# Minibinder interface with 4-oxalocrotonate tautomerase

A tryptophan in a C-terminal loop is the landmark of this site on 4-oxalocrotonate tautomerase from Alphaproteobacteria. The site also takes in a strand edge and a helical surface of mixed hydrophobic and charged residues. All structures and binding effects described here are computed, not measured.

Target sequence: MPGWRASPPSRATCRSTTSTLKGETAMPMINVQMFEGRTTEQRRKLAKELTEGTCRALGCTPDAVQIIITDIKKENWAEAGKLFSD

Starting binder, 86 residues: PNLPPAEYYKYMLAALRPGMRVRLEGETYEVLRIERSKAKELQIVSVYLKKVGSDDAIIIIFILDEDGDYVGQAMFDATEARRLNQ

The two are predicted to dock like this:
């Protein structure tokens, strides 16, 4: 069995967009954590592809999807007791 | 003995197959499906997981550069969407 210790970002809320009231429906929030070094164009394409994938997975519309991309230095990200910079 | 984090994900994702079981945050999940796509130079690997013994489901998205090196990830709950699409 593969050993995997990924520490995923905060779980996105998978609420349906069926909602309904005056307030907004619950909207999926996708938190992306990634290493520094991507360009804005790469982020733009990533956000587009992630939105489309979320719509396929959840059946929501694109306007329900929010994405936050956080750049993280490798020396600020550790897993299994080791920094990604090591 | 642990591989460096970046090499760990490269090998783990290359070996991962539907039907395999993985451990995540103290729970065991079965890999249901692996979907690959691209966002320009970035590779996106979406791993659909179901918790063993439960209907709980998540999707973990791995973001790789063009050489397959790990650069980031996201995760979201897919329990409701899986139930509706099954």
């Amino acid at each position: 069995m593969p050993g995997w210790r990924a520490s995923p970002p905060s779980r996105a809320t998978c609420r349906s967009t069926t909602s309904t009231l005056k307030g907004e429906t619950a909207m999926p929030m996708i938190n992306v954590q990634m290493f520094e070094g991507r360009t804005t164009e790469q982020r733009r394409k990533l956000a587009k592809e992630l939105t489309e994938g979320t719509c396929r997975a959840l059946g929501c519309t694109p306007d329900a999807v929010q994405i936050i991309i956080t750049d993280i230095k490798k020396e600020n990200w550790a897993e299994a007791g080791k920094l990604f910079s090591d | 003995p642990n591989l460096p984090p970046a090499e760990y994900y490269k090998y783990m994702l290359a070996a991962l197959r539907p039907g395999m079981r993985v451990r995540l945050e103290g729970e065991t999940y079965e890999v249901l499906r692996i979907e690959r796509s691209k966002a320009k130079e970035l590779q996106i690997v979406s791993v659909y997981l179901k918790k063993v013994g439960s209907d709980d489901a998540i999707i973990i998205i791995f973001i790789l550069d063009e050489d397959g090196d790990y650069v980031g990830q996201a995760m979201f709950d897919a329990t409701e969407a899986r139930r509706l699409n099954q």

Each mutant is made from, and compared with, the best design so far, called the reference.

## The face toward the target's N terminus

Introduced into the binder, M12V leaves predicted affinity about the same. In the binder's first helix, both methionine and the shorter valine rest against target Trp4, so the extra reach seems unnecessary. The starting design remains the reference.

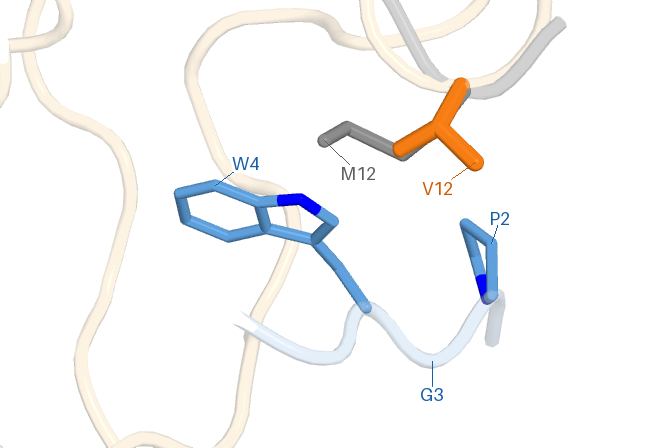
M12V near target Pro2, Gly3 and Trp4, with the old side chain gray, the new one orange and target residues blue. Dashes in these pictures mark polar contacts in a single prediction; some don't hold up in repeat predictions, and the text doesn't count them.

With V22I/I60M/D77V, the binder is modelled to hold the target much as the reference does, and the set is not kept. Binder positions 22 and 60 both lose steady contact with target Trp4, position 77 stays marginal, and the pose shifts. Those two Trp4 contacts appear dispensable here.

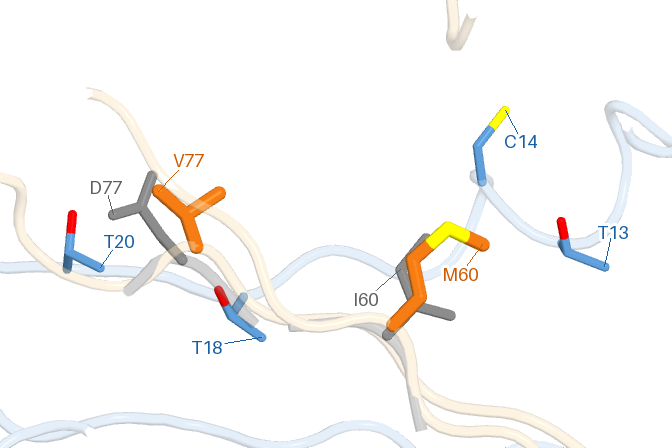
D77V and I60M with target Thr13, Cys14, Thr18 and Thr20, the old binder overlaid on the new pose.

## The sheet against the target's helical surface

The Y8L/K38Y/L42D mutant is predicted to bind about as strongly as the reference, which stays. Binder Tyr8's hydrogen bond to the target Gly3 backbone disappears, while position 38 still only grazes target Glu49. On binder strand 3, Leu42's packing against target Arg38 and Leu46 gives way to a salt bridge from Asp42 to Arg38. Gains and losses may cancel.

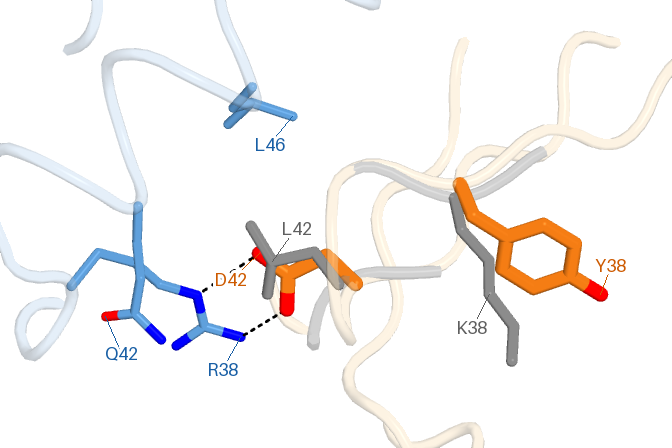
L42D and K38Y with target Arg38, Gln42 and Leu46.

In the I59M mutant, predicted recognition of the target is essentially unchanged. Either side chain on binder strand 4 only brushes target Ala57, so this hydrophobic swap has little to act on and is not retained.

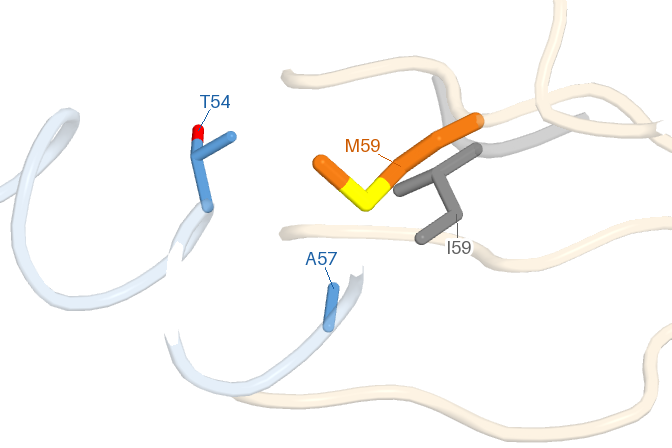
I59M beside target Thr54 and Ala57.

Built from the reference, R23D/E25V/I63T is predicted to be much the weaker binder and is dropped. Binder position 23 trades packing on target Met1 for a backbone hydrogen bond with Trp4, and binder position 25 stays peripheral. Thr63 on strand 4 still meets target Leu46, but with a smaller, more polar side chain. That may suit a leucine poorly, though no single mutation can be blamed.

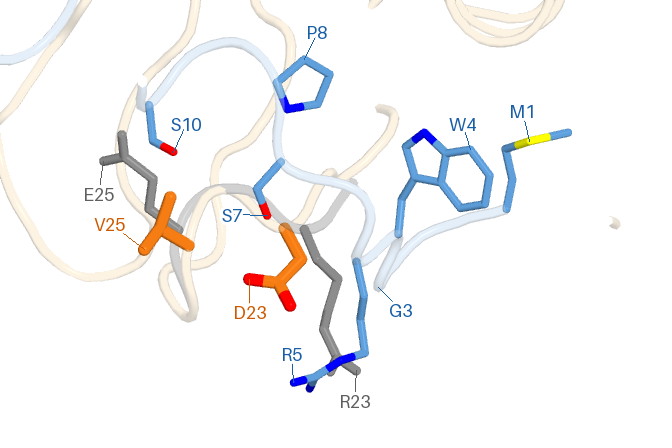
R23D and E25V near target Met1, Trp4, Ser7 and Pro8.

Introducing K40D improves the computed affinity. In the reference, binder loop residue Lys40 lies against target Lys45, bringing two positive charges together. Aspartate keeps the packing and adds a salt bridge, plausibly turning repulsion into attraction. The K40D mutant becomes the reference.

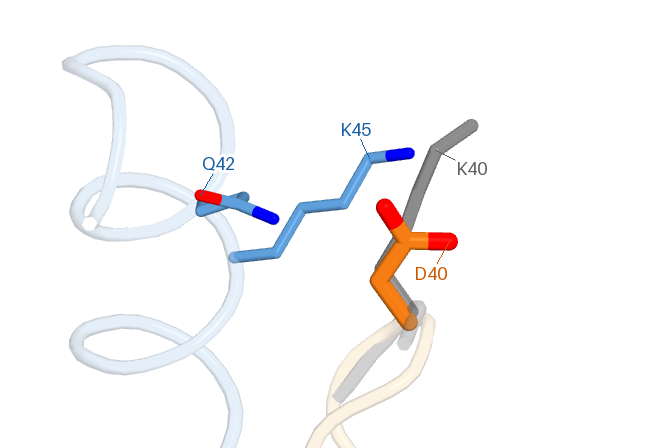
K40D beside target Gln42 and Lys45.

## The paired strand and its flanks

For L24I/Q73R/D77Y, modelled binding is about level with the reference, so the set is left behind. On binder strand 5, Arg73 preserves the backbone hydrogen bond to target Gln33 and adds a salt bridge to Glu79. Binder position 24 lets go of target Trp4, Tyr77 finds no lasting partner, and the pose moves. The new charge pair brings no net benefit in this company.

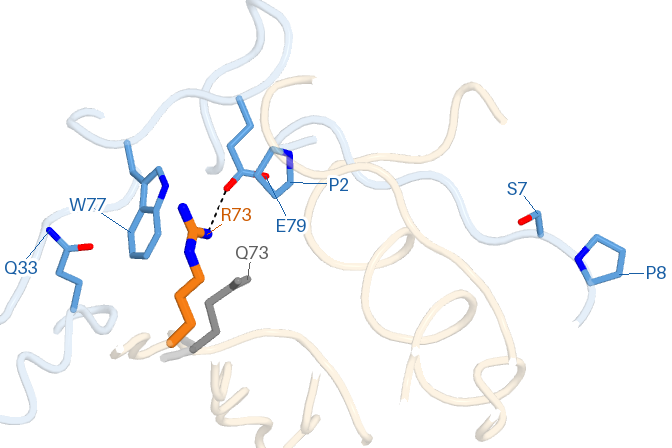
Q73R with target residues including Gln33, Trp77 and Glu79.

The Q73D mutant is expected to bind about as strongly as the reference and is not adopted. Binder Asp73 keeps the backbone bond to target Gln33 and also touches Pro9. Glutamine, arginine and aspartate all support this main-chain pairing, which may explain the tolerance for either charge.

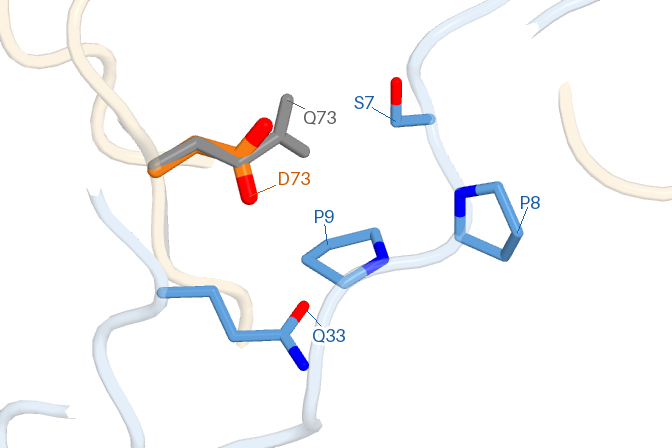
Q73D with target Ser7, Pro8, Pro9 and Gln33.

In the A39W mutant, predicted recognition is far poorer. Ala39 on binder strand 2 fits against target Leu46 and Glu49. Tryptophan reaches Lys45 too, but binder Ser37 loses its packing on Glu49, and binder Leu42 its packing on Leu46. The large ring seems to disturb its neighbors' fit, and alanine stays.

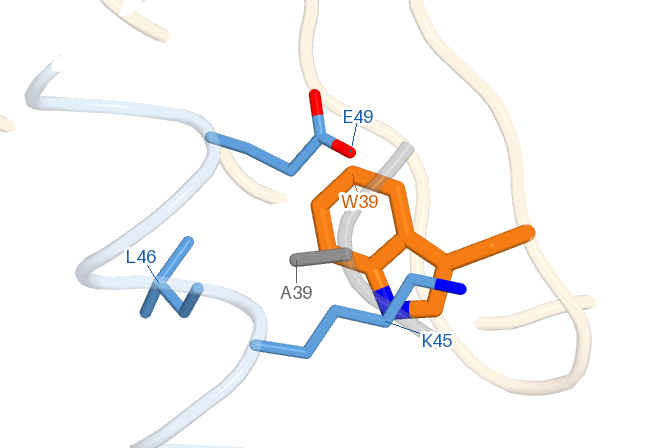
A39W with target Lys45, Leu46 and Glu49, the old binder overlaid on the new pose.

Made from the reference, Y70L is computed to be neither clearly stronger nor weaker, and is not kept. Binder loop residue Tyr70 contacts target Phe35, Trp77 and Phe84, whereas leucine reaches only Phe84. New packing of binder Ala6 on Phe84 and binder Gln73 on Trp77 may compensate.

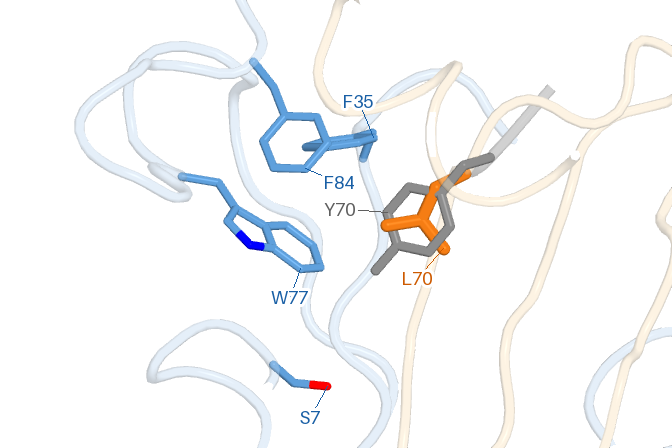
Y70L with target Ser7, Phe35, Trp77 and Phe84.

## The target's loops and termini

Introduced together, R21K/E25I/L42G sharply lowers predicted affinity and is discarded. Binder position 21 loses an already faint contact, and Ile25 gains packing on target Arg5. Gly42 gives up leucine's contacts with target Arg38 and Leu46 and, unlike aspartate, offers nothing in return. Glycine also tends to destabilize strands, making it a plausible cause, although its effect is not isolated.

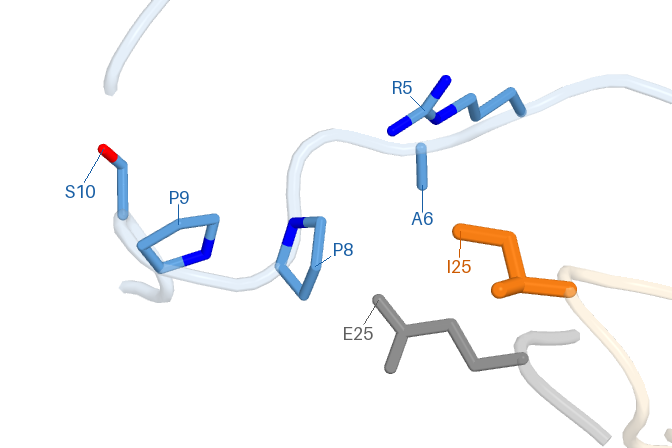
E25I with target Arg5, Ala6, Pro8, Pro9 and Ser10.

With P5W, the binder is expected to hold the target more loosely, so proline stays. Both residues, early in binder helix 1, lie against target Phe84. The pose shifts, however, and binder Tyr8 loses its hydrogen bond to target Gly3 while binder Tyr9 stops packing on target Ala6. Accommodating the larger ring may displace the helix.

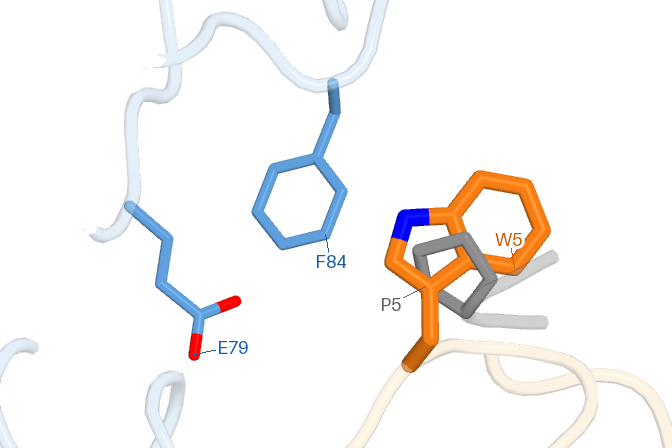
P5W beside target Glu79 and Phe84.

The I60K mutant is predicted to bind more strongly, and it becomes the reference, with K40D retained. On binder strand 4, lysine lies against target Trp4 as isoleucine does. Elsewhere, binder Gln73 gains a further hydrogen bond to target Gln33 and packing on Trp77. Lysine can pair favorably with an aromatic ring, but the local contacts do not explain the gain.

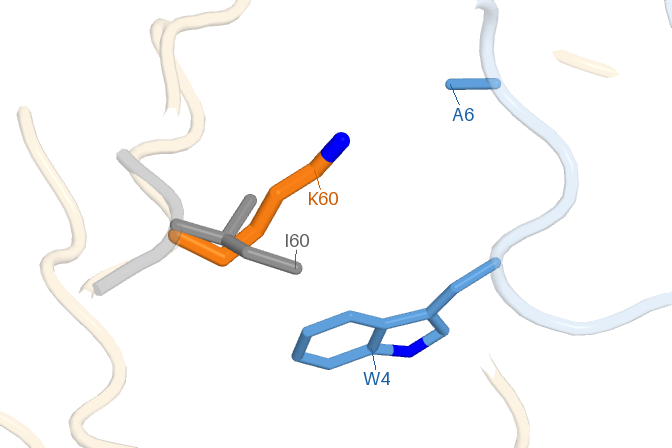
I60K beside target Trp4 and Ala6.

## The hydrophobic patch around target Val32

In the A74N mutant, modelled recognition is much poorer, and the mutation is rejected. Ala74 on binder strand 5 sits against target Val32, while asparagine only skims Ile30, Asn31 and Val32. The pose shifts and, despite new contacts nearby, binder Gln73 loses both recent gains. A larger, polar side chain seems ill suited to this close hydrophobic contact.

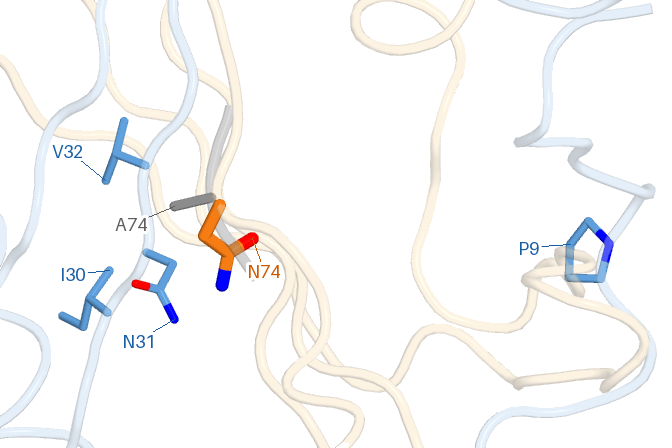
A74N with target Pro9, Ile30, Asn31 and Val32.

Derived from the reference, Y9F/F62N/A74L is predicted to be by far the weaker binder and is set aside. Its placement is too uncertain for new contacts to be read. The binder loses the Tyr9 hydroxyl, a likely hydrogen-bond partner for target Ala6 and Glu79, and the Phe62 ring that meets target Trp4. Leu74 might also crowd target Val32. Any of these could contribute.

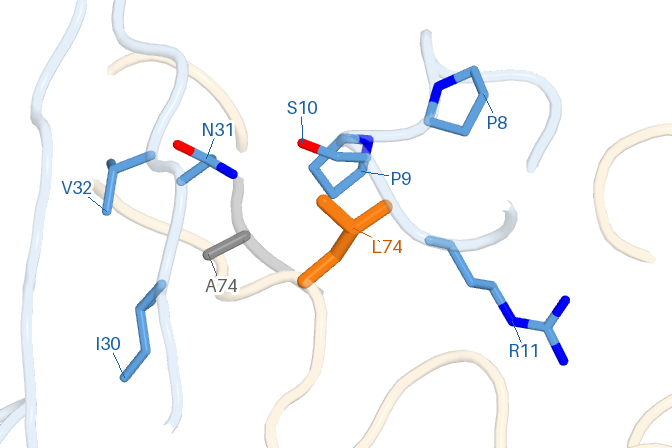
A74L near target Ile30, Asn31 and Val32, the mutant overlaid on the earlier design's pose.

Introduced into the binder, S37K/L42D/F76Y improves predicted affinity and gives the new reference. Binder Asp42 again exchanges packing for a salt bridge with target Arg38. Tyr76 on strand 5 keeps phenylalanine's contacts with target Ile30, Thr54 and Leu58 and adds Ala57. Binder Lys37 still rests on target Glu49 but loses serine's hydrogen bond and approaches the like-charged Arg56. The pose shifts too, so credit belongs to the combination.

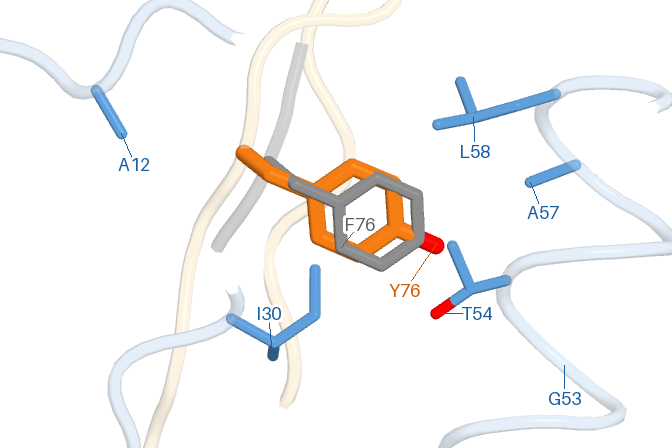
F76Y with target residues including Ile30, Thr54, Ala57 and Leu58.

## The whole interface

The best design carries S37K/K40D/L42D/I60K/F76Y. It is predicted to bind far better than the starting design, with a confidently modelled interface.

Final binder: PNLPPAEYYKYMLAALRPGMRVRLEGETYEVLRIERKKADEDQIVSVYLKKVGSDDAIIKIFILDEDGDYVGQAMYDATEARRLNQ

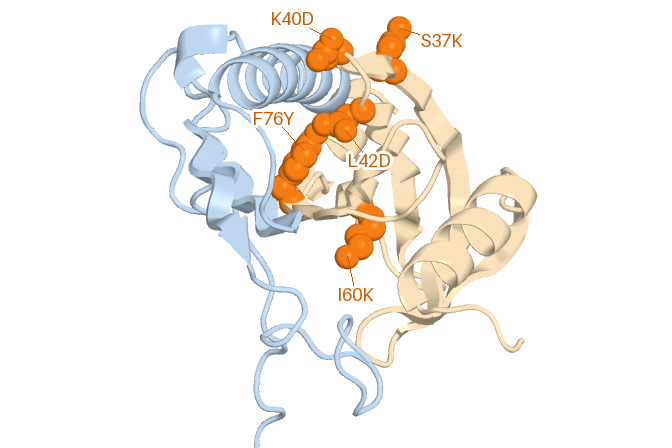
The final complex, with the target pale blue, the binder pale orange and side chains that differ from the start as orange spheres.

The predictions favor a binder whose strand 5 pairs with the target's strand, through backbone bonds from binder positions 71 and 73 to target Phe35 and Gln33. Beside this pairing, binder Ala74 fits target Val32, and an aromatic residue at 76 covers target Ile30, Thr54, Ala57 and Leu58. Binder isoleucines 44, 61 and 63 supply hydrophobic packing for target Leu46 and Leu50.

Around that core, the models favor aspartate at binder position 40, opposite target Lys45. Aspartate at 42, opposite target Arg38, is supported only in combination, as are binder Lys37 and Tyr76. Lysine is preferred at binder position 60, though it has no steady target contact in the final model. Binder Pro5, Tyr70 and Gln73 cover target Trp77 and Phe84, with some latitude at 70 and 73.

The predictions argue against tryptophan at binder positions 5 and 39 and asparagine at 74, all places where a compact side chain already fits. Glycine at 42, threonine at 63 and leucine at 74 are also suspect, although each appears only alongside other mutations.